Scientist: The target is a cupin type-2 domain-containing protein: MLMQLNGVGVANVTFEPACRNNWHIHYGEKGGGQILLVTGGRGWYQEWGKEAQVLHAGDVVAIPVGVKHWHGAAKDSWFAHIAIEVPGENTSNEWLEPVSEEEYKKLK

The starting binder is a nanobody: DVQLVESGGGLVQPGGSLRLSCAASGFTIGSRSTGWFRQAPGKEREFIGSITARGGLAFYAVSEKGRFTISRDNSKNTLYLQMNSLRPEDTAVYYCAALRDAYGWNVKYYWGQGTLVTVSS

Backbone model:
Amino acid sequence: MLMQLNGVGVANVTFEPACRNNWHIHYGEKGGGQILLVTGGRGWYQEWGKEAQVLHAGDVVAIPVGVKHWHGAAKDSWFAHIAIEVPGENTSNEWLEPVSEEEYKKLK
Amino acid sequence: DVQLVESGGGLVQPGGSLRLSCAASGFTIGSRSTGWFRQAPGKEREFIGSITARGGLAFYAVSEKGRFTISRDNSKNTLYLQMNSLRPEDTAVYYCAALRDAYGWNVKYYWGQGTLVTVSS
């Protein structure tokens, strides 16, 4: 669910096992981006061209503007996090291709 | 009507170069994420690279190792794929694609008909 105070958006997000978002980019100027606070389960965060990082409860991820990335649940675990929308100017999201099923299956 | 028409495929020797074109109609090339995919016989369609709508940022599959370059020419409403140092494993049908809809988990593309590239001595 999304809540907002003084331009700061906050959502509580839960992924079922194997669910994940497409590759995407957060745009913005003088700020922008997203912070994830992992609250439970096991998930993945990956920036384009880098190895995926496993996420557990207590982990914090800062997602800069302009970075192509995805996040979601592990194949055998639910995954939950708080998403914090960092305020900025001219913010928007561009959703891109799905995460390769072949590459996703290799993640443990 | 959105259309994408690829051209420039053909037979090329290993180590050679080839430039593919994708003429777009029904939309302005810079208004959507656009890119290239390929499909070799018996394999699934493989992402090669794309250019984002906002910012014009280019992203390439790691397997290409800098051999391929995607560009666009807004005045000709055309997307290009420059392929260098071609290898036999690059043999495939190459498809131009434009993002139609994407909402988190769901993606739909407009596709061209494809152009065949054969790399063989």

Numbering is sequential along each chain and follows no antibody scheme. Where do the two meet?

Colleague: The structures and binding outcomes here all come from computational prediction, not measurement. The binder's CDR2 loop lies against target Ile25, Tyr27, Trp48, Lys68 and the stretch from Asn90 to Glu94. Its CDR3 reaches target Phe15, Asn22, Trp95 and Pro98, while its framework residues Phe47 and Tyr60 also meet target Trp48.

Scientist: In CDR2, binder Arg54 rests on target Tyr27. Its side chain hydrogen-bonds to target Asn90 and Ser92, and its backbone to target Tyr27 and Glu94. Should p.Arg54Gly be avoided?

Colleague: Yes, predicted binding drops. The mutant cannot be placed on the target reliably, so its contacts are uncertain. Losing the side chain that covers target Tyr27 is a plausible cause.

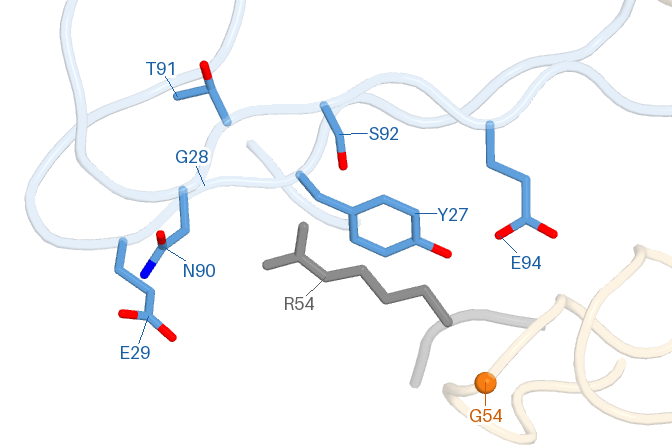
The p.Arg54Gly swap, with the old side chain in gray, the new residue in orange and target residues, including Tyr27, Asn90, Ser92 and Glu94, in blue. Dashes in these pictures mark polar contacts in a single prediction; only those that persist from model to model count as bonds in the text.

Scientist: If that same arginine were replaced through p.Arg54His, would the binder lose grip?

Colleague: No, its predicted grip stays about the same. Histidine keeps the packing against target Tyr27 and the backbone bond to target Glu94, which suggests that arginine's other hydrogen bonds are dispensable. The starting design remains the current lead.

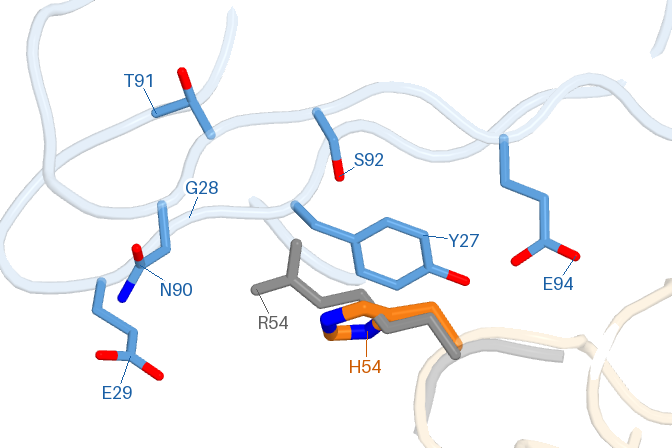
The p.Arg54His swap beside target Tyr27, Asn90, Ser92 and Glu94.

Scientist: In CDR3, binder Gly104 hydrogen-bonds through its backbone to target Asn22. Tell me if p.Gly104Pro compromises binding.

Colleague: It doesn't; it greatly strengthens predicted binding, and this mutant becomes the current lead. Proline keeps the backbone-to-backbone bond with target Asn22 and lays its ring against target Trp95, while binder Tyr103 gains a backbone bond to that same asparagine. The ring probably both adds nonpolar contact and stiffens the loop in a suitable shape.

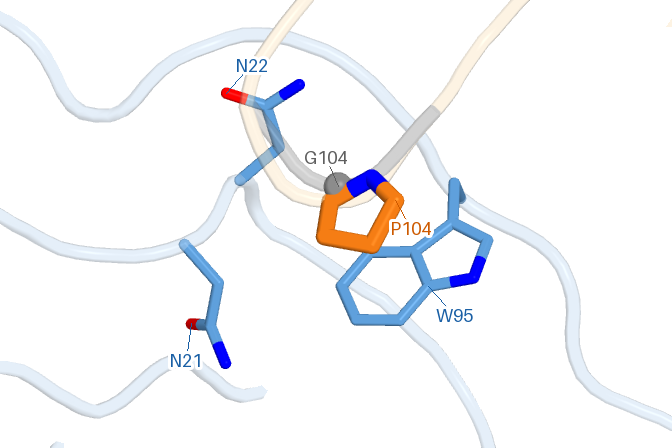
The p.Gly104Pro swap beside target Asn21, Asn22 and Trp95.

Scientist: So binder Tyr103 now holds target Asn22 through its backbone. Should p.Tyr103Gly be avoided?

Colleague: No, it boosts predicted binding, and the swap joins the current lead. The bond to target Asn22 persists, and binder Trp105 gains contact with target Cys19. Glycine may let the loop adopt a bend that is less comfortable for tyrosine.

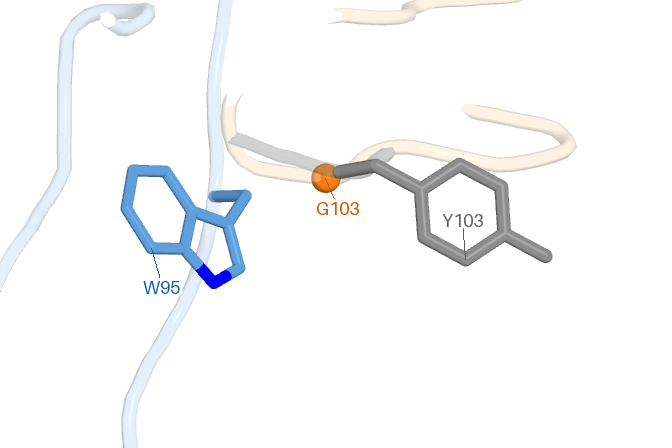
The p.Tyr103Gly swap near target Trp95.

Scientist: Binder Phe59, in CDR2, nestles against target Ile25, Trp48 and Lys68. Would a p.Phe59Ile mutant lose grip?

Colleague: Yes, its modelled grip loosens sharply. Isoleucine still meets target Trp48 and Lys68 but misses Ile25, and binder Phe47 loses contact with target Glu97. The shorter, branched side chain apparently cannot span the surface that the flat ring covers.

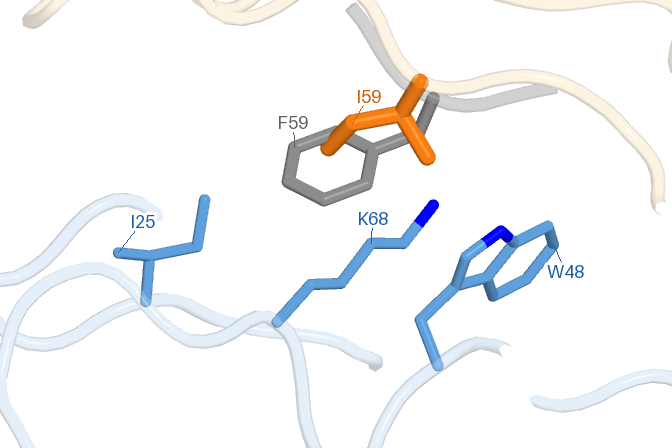
The p.Phe59Ile swap among target Ile25, Trp48 and Lys68.

Scientist: Binder Ala102, in CDR3, sits against target Trp95. Tell me if p.Ala102Met compromises binding.

Colleague: Yes, predicted binding is severely compromised. Despite its size, methionine only grazes target Trp95. There may be room for a methyl group against that ring but not for a long side chain.

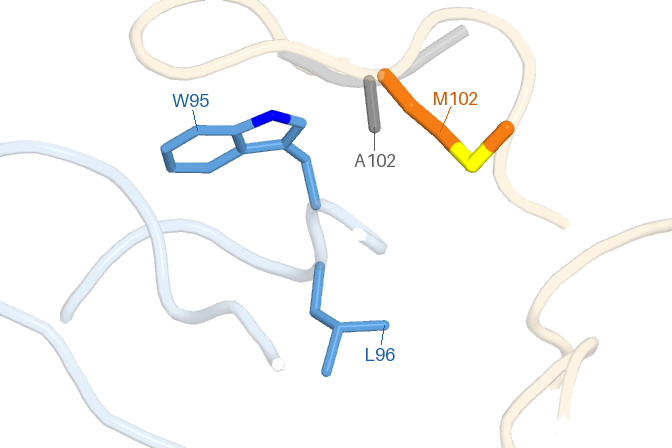
The p.Ala102Met swap beside target Trp95 and Leu96.

Scientist: Binder Leu99, also in CDR3, contacts target Leu96. Should p.Leu99Ile be avoided?

Colleague: No, computed binding improves, so the current lead now carries Ile99 along with Gly103 and Pro104. Isoleucine touches the same target leucine, so the contacts don't explain the gain. Branching nearer the backbone might steady the base of the loop.

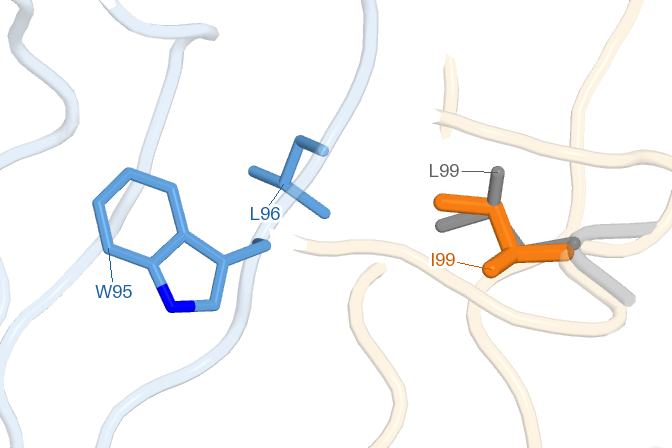
The p.Leu99Ile swap beside target Trp95 and Leu96.

Scientist: Further along CDR3, binder Tyr109 just brushes target Glu97 and Pro98. If p.Tyr109Met were made, would the binder lose grip?

Colleague: Yes, its grip is predicted to loosen. Methionine makes no lasting contact with the target. The tyrosine's light touch may matter, or its ring may support the binder's own loop.

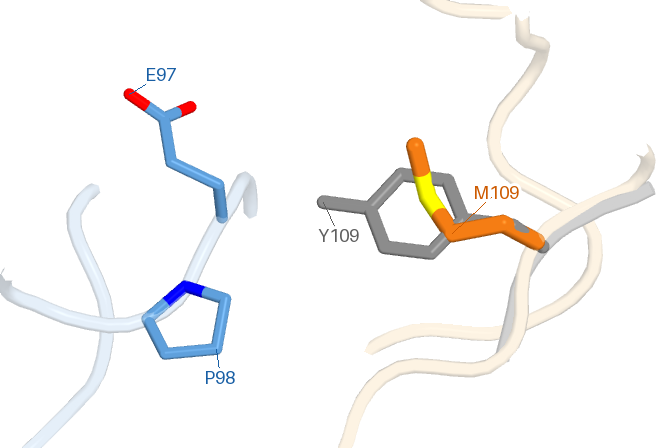
The p.Tyr109Met swap near target Glu97 and Pro98.

Scientist: Binder Gly103 has its backbone bond to target Asn22. Tell me if p.Gly103Ala compromises binding.

Colleague: Yes, modelled binding is weaker. The bond to target Asn22 survives, so the cost may lie in loop geometry, since alanine is less suited to some backbone angles that glycine adopts easily.

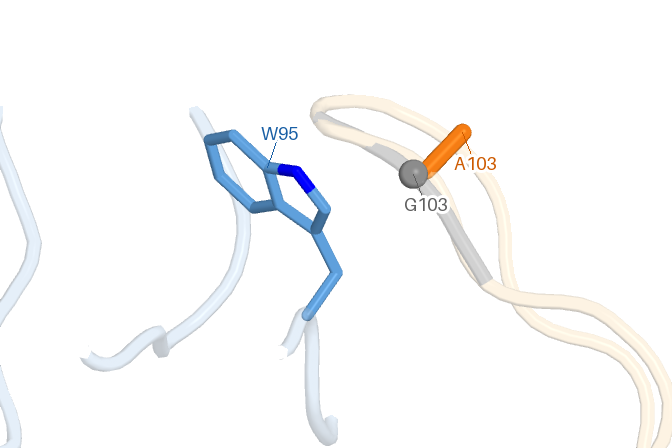
The p.Gly103Ala swap near target Trp95.

Scientist: Back to binder Phe59, lying across target Ile25, Trp48 and Lys68. Should p.Phe59Pro be avoided?

Colleague: Yes, predicted binding drops steeply. Proline finds no stable contact, and binder Arg54 loses its hydrogen bonds to target Tyr27, Asn90 and Glu94. Proline removes both the aromatic ring and a backbone hydrogen-bond donor, which probably disturbs how the whole of CDR2 sits.

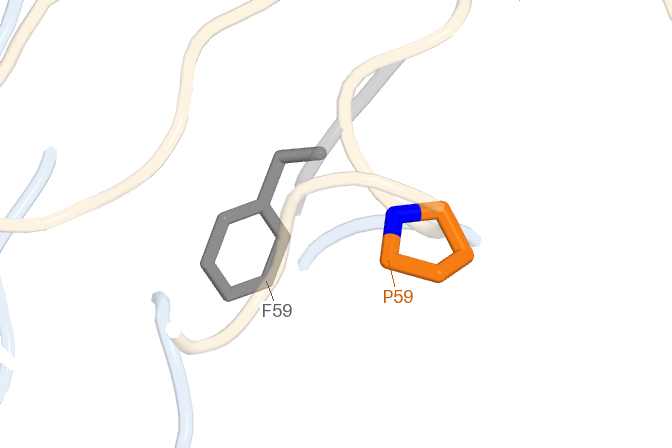
The p.Phe59Pro swap, with the old binder laid onto the new pose and no target residue near enough to draw.

Scientist: Would p.Gly103Asp, at the binder glycine bonded to target Asn22, loosen the grip?

Colleague: No, the expected grip is about the same, and the current lead keeps glycine. Aspartate makes the same backbone bond. It tolerates glycine-like backbone angles better than most residues, so conformation may matter more here than size.

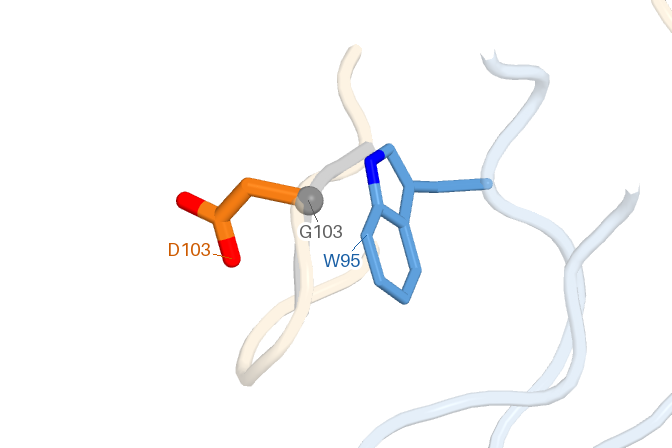
The p.Gly103Asp swap near target Trp95.

Scientist: Take binder Tyr109 again, at the fringe of target Glu97 and Pro98. Tell me if p.Tyr109Ile compromises binding.

Colleague: Yes, binding is predicted to suffer. Like methionine, isoleucine has no persistent contact with the target. Hydrophobic character alone seems unable to replace the tyrosine.

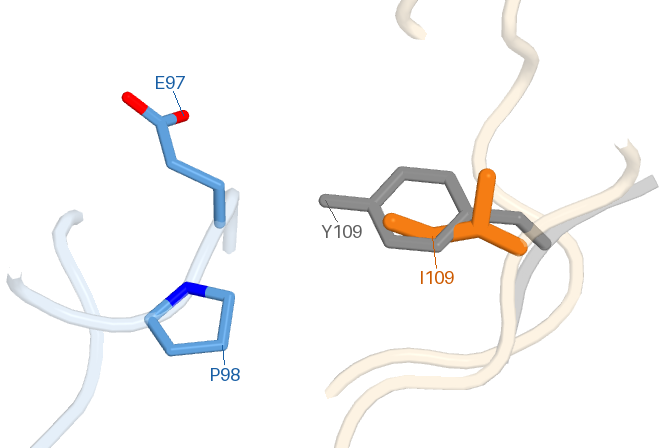
The p.Tyr109Ile swap near target Glu97 and Pro98.

Scientist: Binder Pro104 bonds to the backbone of target Asn22 and leans on target Trp95. Should p.Pro104Leu be avoided?

Colleague: Yes, computed binding falls a long way. Leucine keeps both contacts, but binder Trp105 loses target Cys19. With glycine and leucine both far behind, proline's value probably comes largely from restraining the backbone.

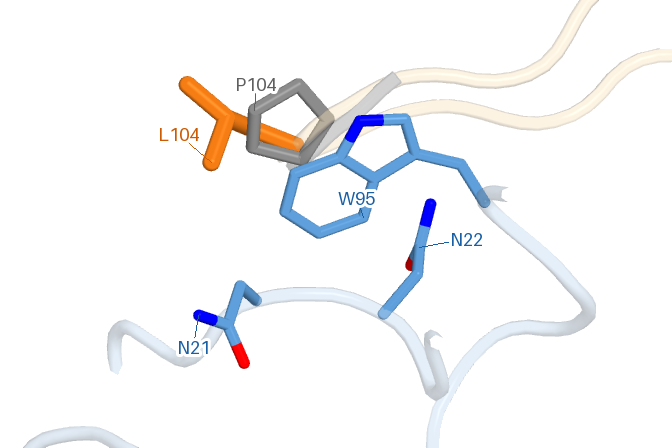
The p.Pro104Leu swap beside target Asn21, Asn22 and Trp95.

Scientist: Binder Phe59 touches the positively charged target Lys68 as well as Ile25 and Trp48. Would a p.Phe59Glu mutant lose grip?

Colleague: Yes, its predicted grip is far looser. Glutamate touches target Trp48 and Lys68 and forms a salt bridge with the lysine, and binder Thr52 gains contact with target Leu96. But the contact with target Ile25 is gone, and the charge pair probably cannot repay the cost of putting a carboxylate on a largely nonpolar patch.

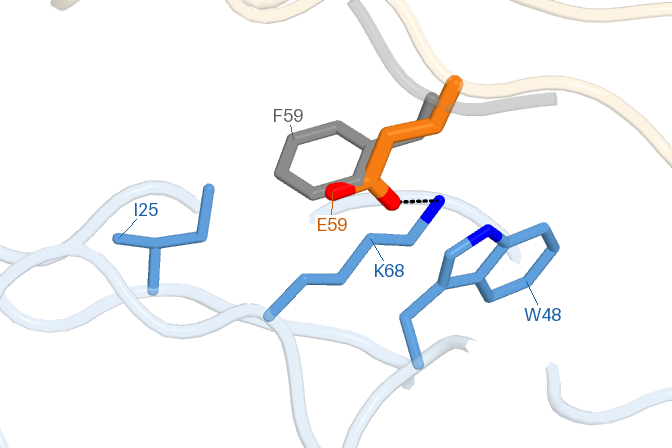
The p.Phe59Glu swap among target Ile25, Trp48 and Lys68.

Scientist: Binder Leu57, in CDR2, skims target Ile25, Tyr27 and Gly66. Tell me if p.Leu57Val compromises binding.

Colleague: No, predicted binding is essentially intact, and the current lead is unchanged. Valine makes no consistent contact, which suggests that leucine's glancing ones contribute little.

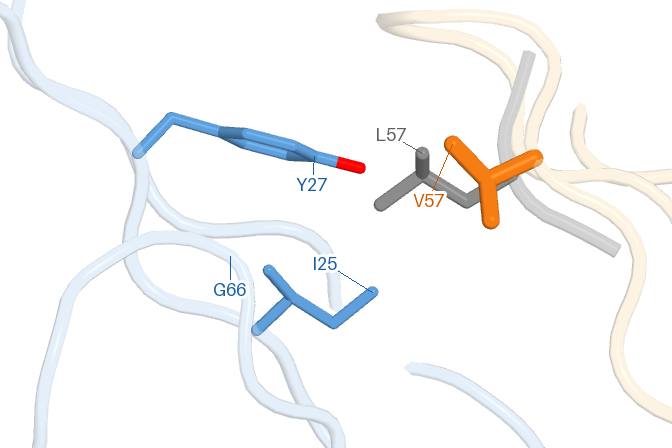
The p.Leu57Val swap near target Ile25, Tyr27 and Gly66.

Scientist: Binder Gly103 meets target Asn22 through backbone alone. Should p.Gly103Phe be avoided?

Colleague: Yes, modelled binding drops. The backbone bond remains, but binder Trp105 loses target Cys19, a contact also missing with tyrosine at 103. An aromatic residue here may bend the loop enough to shift the tryptophan.

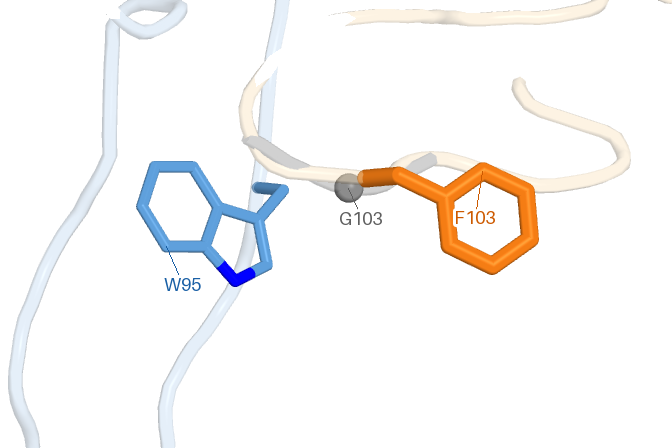
The p.Gly103Phe swap near target Trp95.

Scientist: Binder Ser50, in CDR2, only just reaches target Lys68. If p.Ser50Thr were made, would the grip loosen?

Colleague: No, the computed grip stays much the same, and the current lead keeps serine. Threonine touches target Lys68 just as faintly, so its extra methyl group seems to fit without contributing.

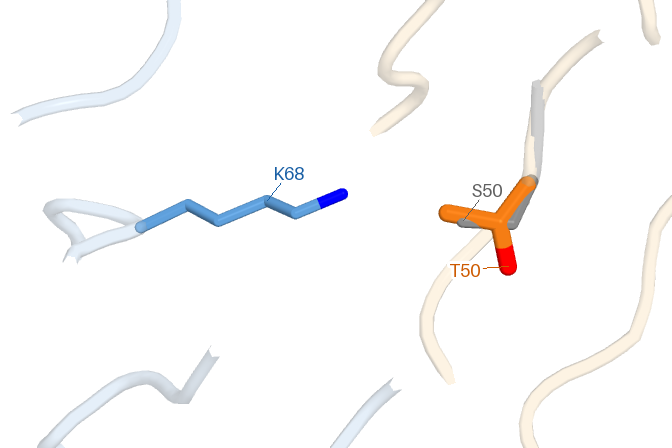
The p.Ser50Thr swap near target Lys68.

Scientist: In CDR1, binder Ser33 makes marginal contact with target Glu94 and Leu96. Tell me if p.Ser33Asn compromises binding.

Colleague: No, binding is expected to hold about level, and the swap is not carried forward. Asparagine sits more fully against target Leu96, but a polar amide may gain little from a nonpolar neighbor.

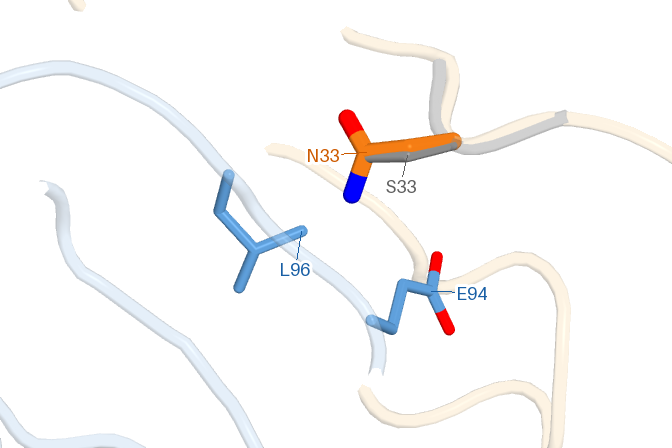
The p.Ser33Asn swap beside target Glu94 and Leu96.

Scientist: Binder Trp105, in CDR3, spreads over target Phe15, Cys19, Arg20 and Asn21. Should p.Trp105Leu be avoided?

Colleague: Not necessarily; it's roughly neutral in the prediction, and tryptophan stays. Leucine only brushes target Cys19, Arg20, Asn21 and Asn22, so the contacts don't explain the tolerance. The tryptophan's contact with target Cys19 may thus be a sign of a well-seated loop more than a cause.

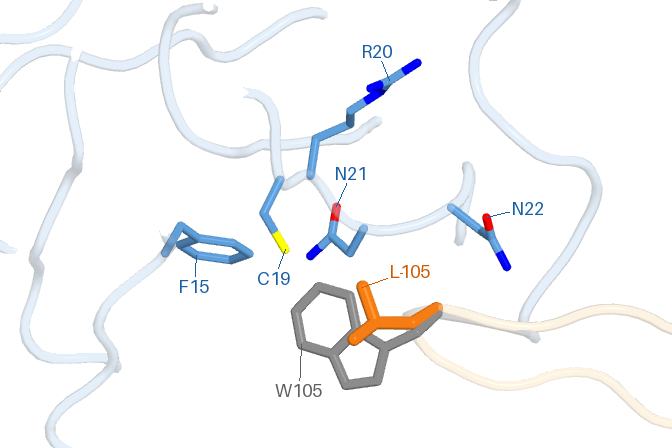
The p.Trp105Leu swap beside target Phe15, Cys19, Arg20, Asn21 and Asn22.

Scientist: Which design ranks best overall?

Colleague: The one combining p.Leu99Ile, p.Tyr103Gly and p.Gly104Pro. It is predicted to bind far better than the start, with a confidently modelled interface, though whether it really binds is unknown. Its sequence is: DVQLVESGGGLVQPGGSLRLSCAASGFTIGSRSTGWFRQAPGKEREFIGSITARGGLAFYAVSEKGRFTISRDNSKNTLYLQMNSLRPEDTAVYYCAAIRDAGPWNVKYYWGQGTLVTVSS

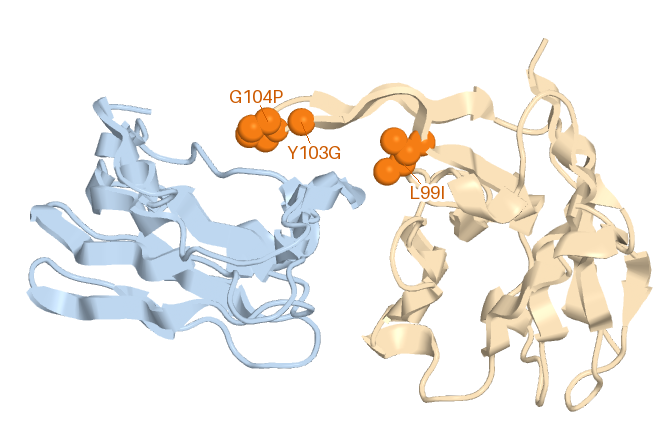
The whole final complex, with the target in pale blue, the binder in pale orange and the side chains that differ from the start as orange spheres.

Scientist: What does this target want from a binder, then?

Colleague: The predictions favor a CDR3 shaped to offer its backbone to target Asn22 while fitting closely against target Trp95 and Leu96. On the binder, that means proline at 104, glycine or aspartate at 103, a small alanine at 102 and isoleucine over leucine at 99. In CDR2, they favor phenylalanine at 59 to span target Ile25, Trp48 and Lys68, and a side chain at 54, arginine or histidine, that can lie against target Tyr27. Binder Tyr109 is worth keeping despite its slight contact, while binder positions 33, 50, 57 and 105 each tolerate the one alternative tried.

The binder changes they disfavor are removing the side chain at 54, trading the ring at 59 for isoleucine, proline or glutamate, and lengthening 102 to methionine. They also count against alanine or an aromatic residue at 103, glycine or leucine at 104, and methionine or isoleucine at 109.